# Redesigning a minibinder against a prebacteriocin

The target is a Lactobacillaceae protein annotated as a prebacteriocin, or possibly one domain of it. Its binding site is mostly helical, with a short loop, and mixes hydrophobic side chains with basic and polar ones.

Target sequence: MNKSQTAVFNDIDKAYQDDEIQAIPELRDMLLGYAKQLNNNGNDDVIVAKVRSDISKYAILHQYQVPKALHDLYHDLDHKTYYGNTNVVPFIIN

Starting minibinder, 87 residues: MSERELRRLRELLEIAEDPGASRREKLEAIREGLELIGENVPEGMEYSYIEEFLENAESDDEYLRLGVAVLREAYRRAAEELRRRAR

At the outset, binder helix 3 lies against target R52, S56, H71 and Y74, while helix 4 covers target K57, I60 and L61. Both reach target Y64 in the loop. All structures and outcomes here are computational estimates, and none has been measured. Each design is built from, and compared with, the best so far, called the template.

## I50->R + F53->Y + R77->M

Binder I50 grazes target Y64, F53 rests on target I60, and R77 hydrogen-bonds to the backbone of target Q63. The design ranks lower. It yields no reliable pose, so contacts cannot explain the loss.

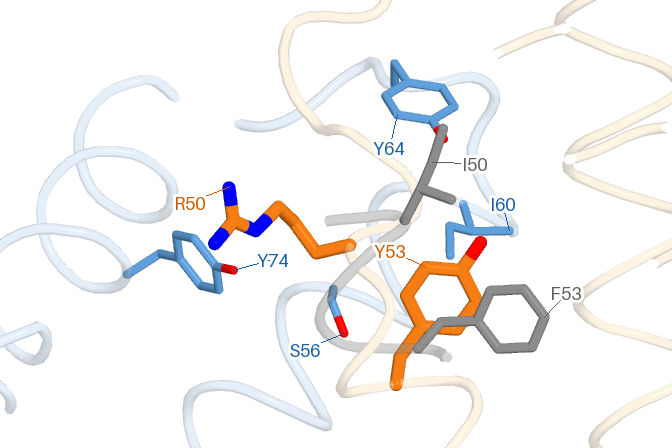
F53->Y and I50->R overlaid on the template pose near target I60 and Y64, with old side chains gray, new ones orange and target residues blue. The close-ups each come from a single predicted structure, whose polar contacts are dashed; the discussion ignores those that don't recur across predictions.

## Y49->H + E73->L

Binder Y49 nestles among target S56, A59, Y64 and Y74 and hydrogen-bonds to target H71, while binder E73 touches target Q63 and Y64. The modelled interaction gets much weaker. The pose is uncertain, but histidine may underfill the tyrosine's space.

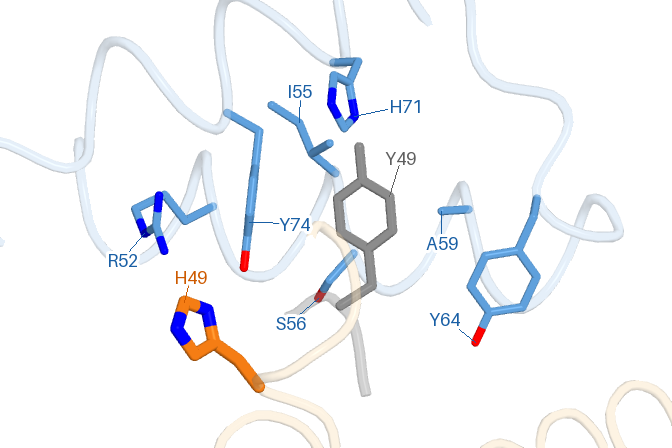
Y49->H overlaid on the template pose near target Y64, H71 and Y74.

## E52->M + L66->F

Binder E52 forms a salt bridge with target R52 and touches target S56; binder L66 lies against target K57, I60 and L61. This pair is predicted to be deleterious. No dependable pose emerges, though methionine's lack of charge is a plausible cause.

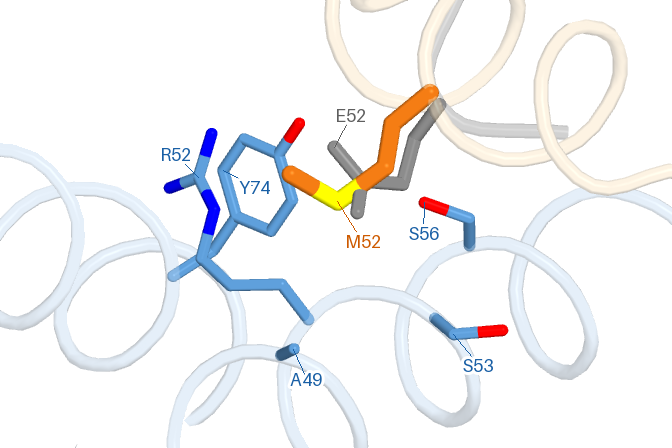
E52->M beside target R52 and S56.

## L66->E + E73->Y

On binder helix 4, L66 covers target K57, I60 and L61, and E73 meets target Q63 and Y64. The substitutions are expected to reduce affinity sharply. Placement is unreliable, but a charge beside two hydrophobic side chains could be costly.

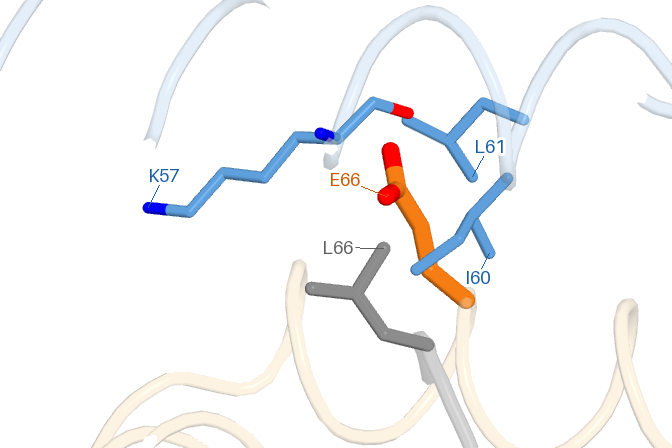
L66->E overlaid on the template pose near target K57, I60 and L61.

## E46->H + Y49->K + L66->Y

Binder E46 and Y49 both contact target H71, Y49 also spans the center of the site, and L66 lies by target I60. The design ranks far lower, with no trustworthy pose. Losing the central aromatic ring may matter, although that change is not isolated.

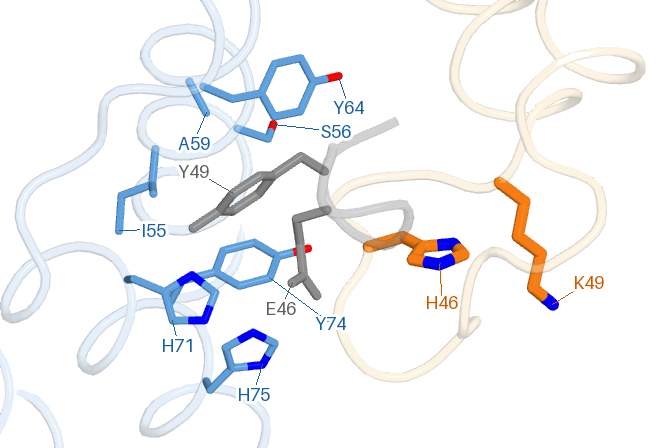
Y49->K and E46->H overlaid on the template pose near target Y64, H71 and Y74.

## S48->G + E52->D + L66->A

Binder S48 makes a backbone hydrogen bond to target Y74, E52 pairs with target R52, and L66 covers target I60 and L61. These substitutions are predicted to destabilize the complex. The geometry is unresolved; glycine may loosen helix 3, and alanine may leave a gap.

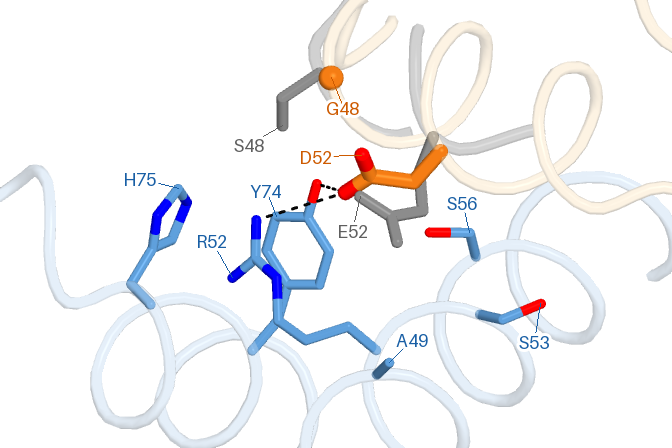
E52->D and S48->G near target R52 and Y74.

## E52->S + E62->Y + L66->V

Binder E52 and E62 form salt bridges with target R52 and K57, respectively, and binder L66 also touches that lysine. The modelled interaction weakens greatly. No pose is credible, but removing both acids probably spoils the charge match.

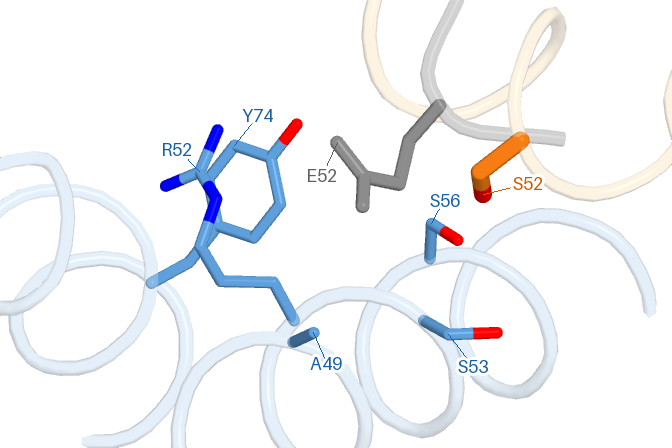
E52->S overlaid on the template pose near target R52 and S56.

## M45->W + E52->Y + V70->W

Binder loop residue M45 touches target Y64, E52 pairs with target R52, and V70 rests on target I60. The combination is predicted to be strongly deleterious. Three bulky rings may crowd the interface, though there is no firm pose to check.

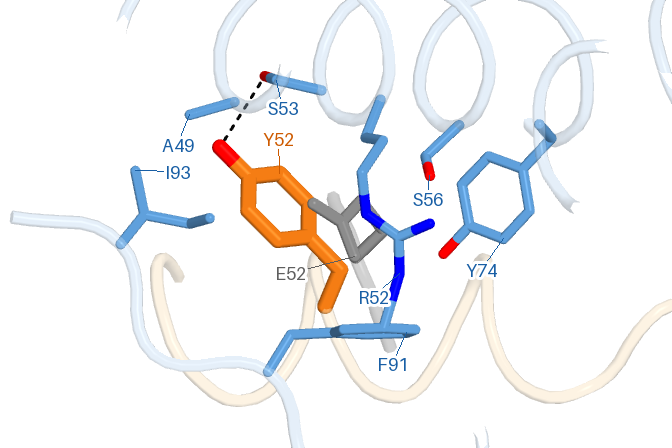
E52->Y near target R52, S56 and Y74.

## G44->Y + E46->S

Binder G44, in the loop before helix 3, brushes target Y64, and E46 leans on target H71. The design ranks lower and cannot be placed reliably. Perhaps the loop needs glycine's flexibility.

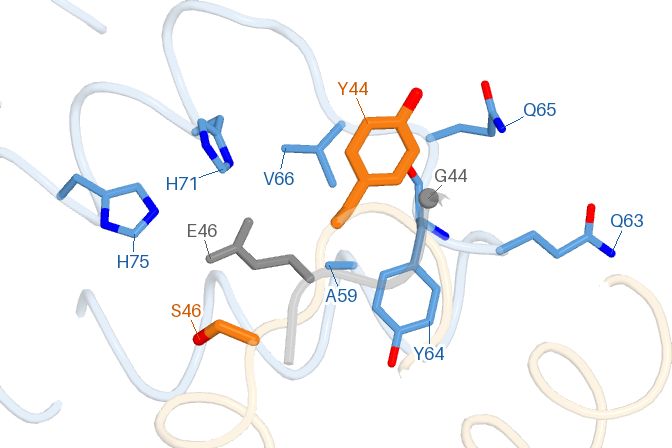
G44->Y and E46->S overlaid on the template pose near target Y64 and H71.

## M45->N + E52->D

In the starting binder, still the template, M45 contacts target Y64 and E52 contacts target R52 and S56. The modelled interaction gets much stronger, and this design becomes the template.

Binder N45 now hydrogen-bonds to target H71, while D52 keeps the salt bridge and adds hydrogen bonds to target S56 and Y74. Binder E46 moves from target H71 to Y64, and binder R77 loses its hydrogen bond. The shorter acid seems to fit its polar surroundings better. However, it also appeared in a lower-ranking design, and neither substitution can be credited alone.

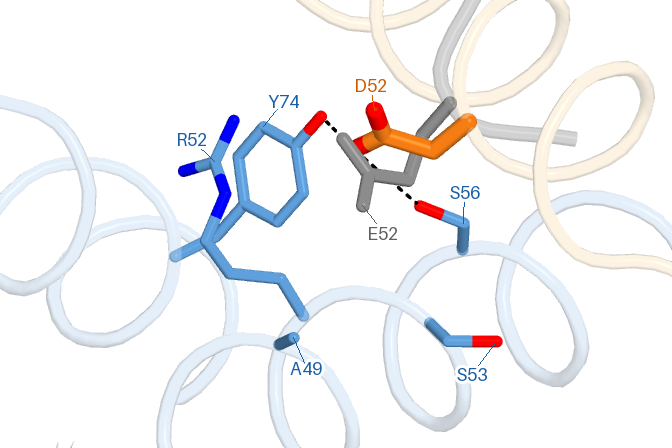
E52->D among target R52, S56 and Y74.

## F53->Y + E62->N + E73->Q

Binder F53 lies on target I60, E62 pairs with target K57, and E73 meets target Q63 and Y64. The changes are expected to reduce affinity. In a shifted pose, binder Y53 still touches target I60, but N62 has no lasting contact and Q73 only skims target L61. New contacts with the target loop apparently fail to compensate.

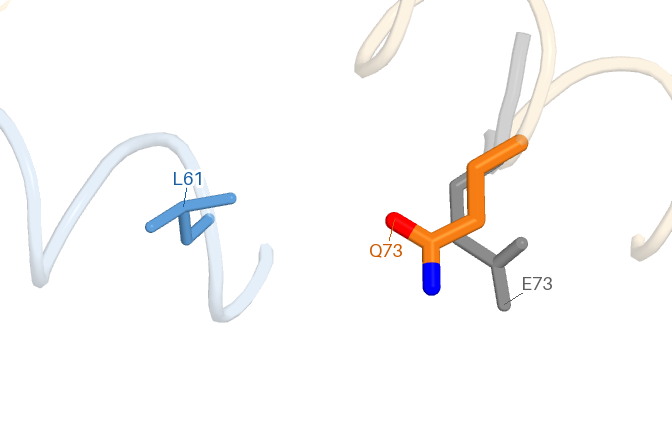
E73->Q near target L61, with the template overlaid on the new pose.

## N45->E

Binder N45 touches and hydrogen-bonds to target H71. The substitution is predicted to be neutral, so N45 stays. Glutamate bonds to both target H71 and H75, but the cost of desolvating its charge may cancel the gain.

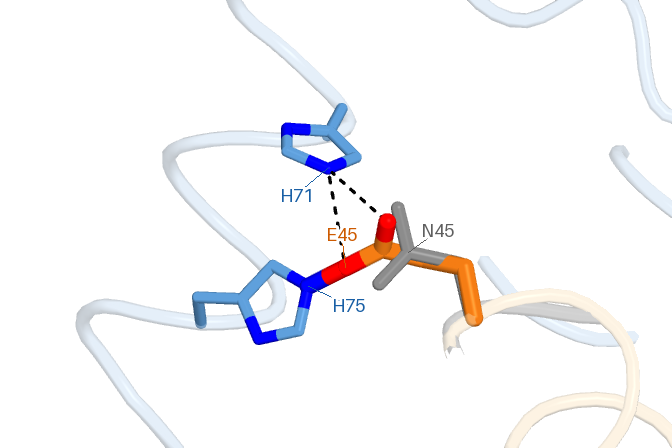
N45->E beside target H71 and H75, with the template overlaid on the new pose.

## E46->S + D52->E + N56->Q

Binder E46 touches target Y64, D52 links target R52, S56 and Y74, and binder N56 grazes target S53 and K57. The design ranks far lower. Its pose is doubtful, but lengthening the acid at 52 may disrupt the polar network.

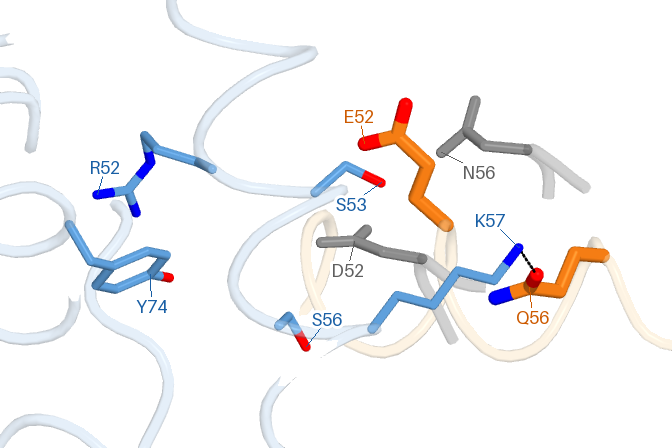
D52->E and N56->Q near target R52, S53, S56 and K57.

## E46->T

Binder E46, at the start of helix 3, rests on target Y64. The substitution is predicted to stabilize the complex and is carried forward.

T46 keeps that contact as the pose shifts. On binder helix 2, L34 gains contact with target I60 and a backbone hydrogen bond to target Y64, which binder I37 also touches. Binder N45 loses its hydrogen bond and E62 its salt bridge. The compact threonine may permit a better overall seating.

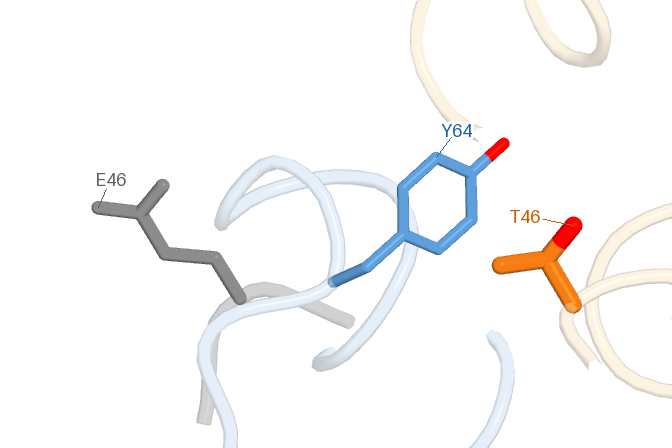
E46->T beside target Y64, with the previous template overlaid on the new pose.

## E43->L + N56->E + L66->Q

Binder loop residue E43 has no consistent partner, N56 brushes target S53, and L66 now touches only target L61. The set is expected to enhance affinity and enters the template.

Binder L43 settles against target Y64 and H71, Q66 adds a hydrogen bond to target K57, and binder E56 stays peripheral. Binder G44 and N45 gain backbone hydrogen bonds to target H71 and H75, respectively, and Y49 reaches target I55, though D52 releases target S56. Better loop packing and the glutamine's bond may both contribute.

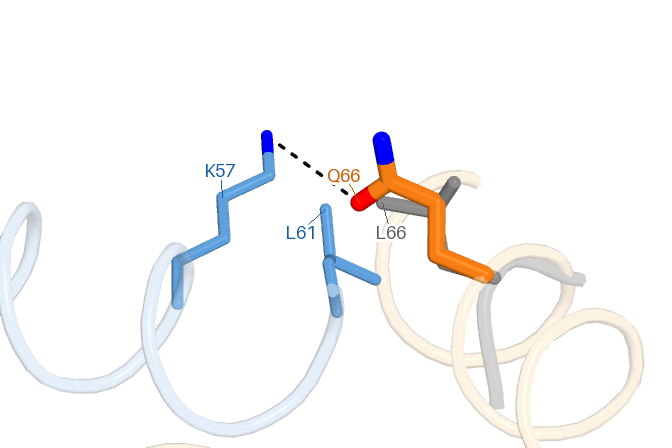
L66->Q beside target K57 and L61.

## S48->P

Binder S48 contacts target Y74 and makes a backbone hydrogen bond to it. The design ranks about the same, and serine is retained. Proline preserves both contacts, suggesting that the hydroxyl is dispensable.

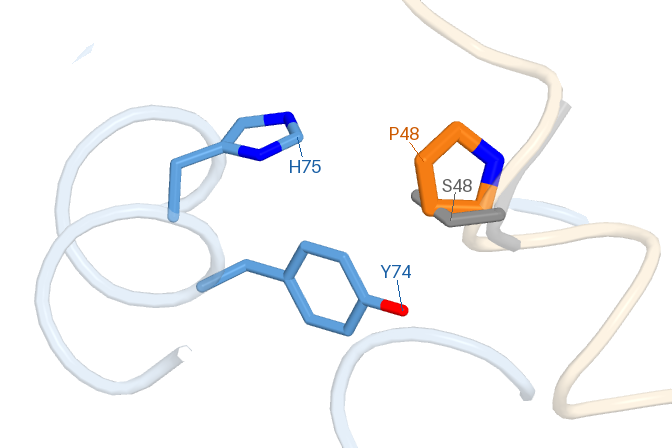
S48->P near target Y74 and H75.

## Q66->L + E73->H + A74->N

Binder Q66 engages target K57 and L61, while binder E73 and A74 scarcely reach target Q63. The changes are predicted to destabilize the complex severely, leaving no reliable pose. Leucine cannot make glutamine's hydrogen bond, but earlier templates tolerated it, so the other substitutions may share the blame.

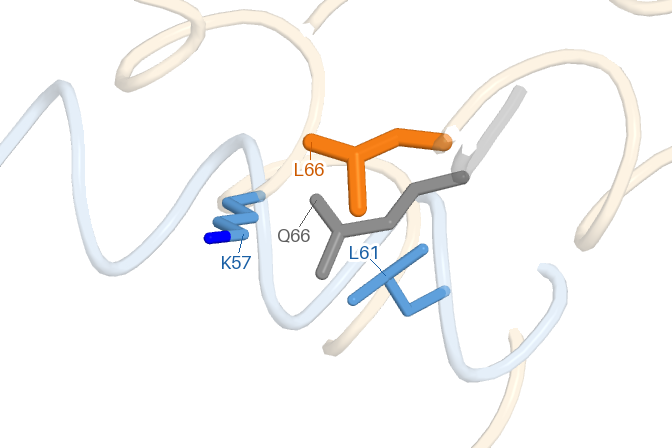
Q66->L overlaid on the template pose near target K57 and L61.

## I37->V + Y49->I

Binder I37 touches target Q63 and Y64, while binder Y49 fills the center of the site and hydrogen-bonds to target H71. The modelled interaction gets weaker. V37 retains only target Y64. I49 gains a backbone hydrogen bond to target Y74 but loses target I55, A59, Y64 and H71. Both replacements probably have too little reach.

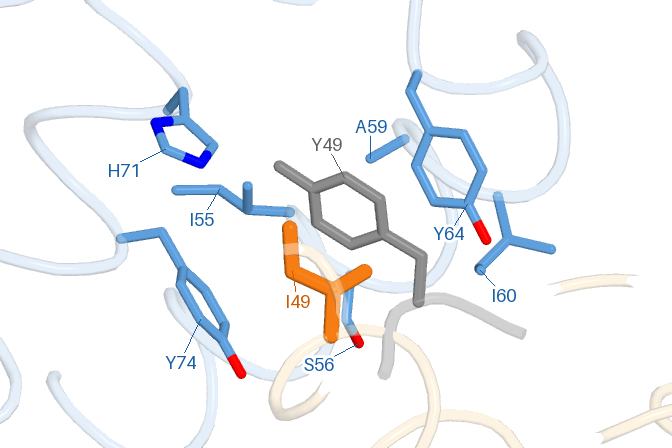
Y49->I among target S56, I60, Y64, H71 and Y74.

## The resulting binder

The best design carries E43->L + M45->N + E46->T + E52->D + N56->E + L66->Q. It ranks far higher than the start, and its interface is predicted with confidence.

Final sequence: MSERELRRLRELLEIAEDPGASRREKLEAIREGLELIGENVPLGNTYSYIEDFLEEAESDDEYLRQGVAVLREAYRRAAEELRRRAR

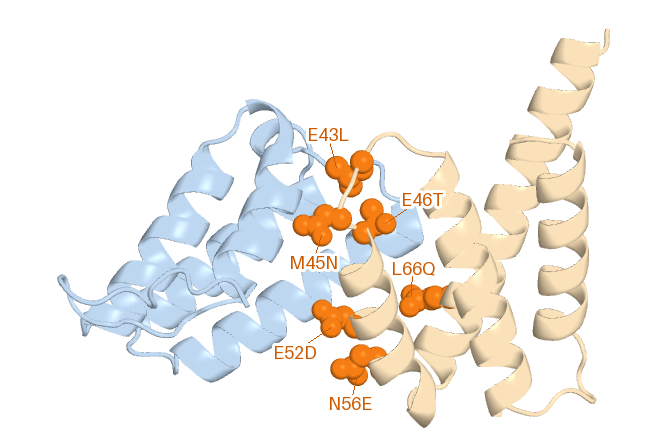
The final complex, with the target pale blue, the binder pale orange and side chains that differ from the start as orange spheres.

## What this target wants

The predictions favor tyrosine at binder position 49, filling the center and hydrogen-bonding to target H71, and a short acid at 52, linking target R52 and Y74. They favor surrounding target Y64 with binder I37, L43, I50 and a compact T46, the only substitution predicted to be beneficial on its own. Hydrophobic binder L34, F53 and V70 cover target I60, while glutamine at 66 suits the edge between target K57 and L61. Binder position 45 accepts asparagine or glutamate near the target histidines, and 48 accepts serine or proline.

The predictions disfavor replacing binder Y49, removing the charge at 52, or placing an aromatic, acidic or small side chain at 66. These cautions all come from combined substitutions, so the cost of each alone remains uncertain.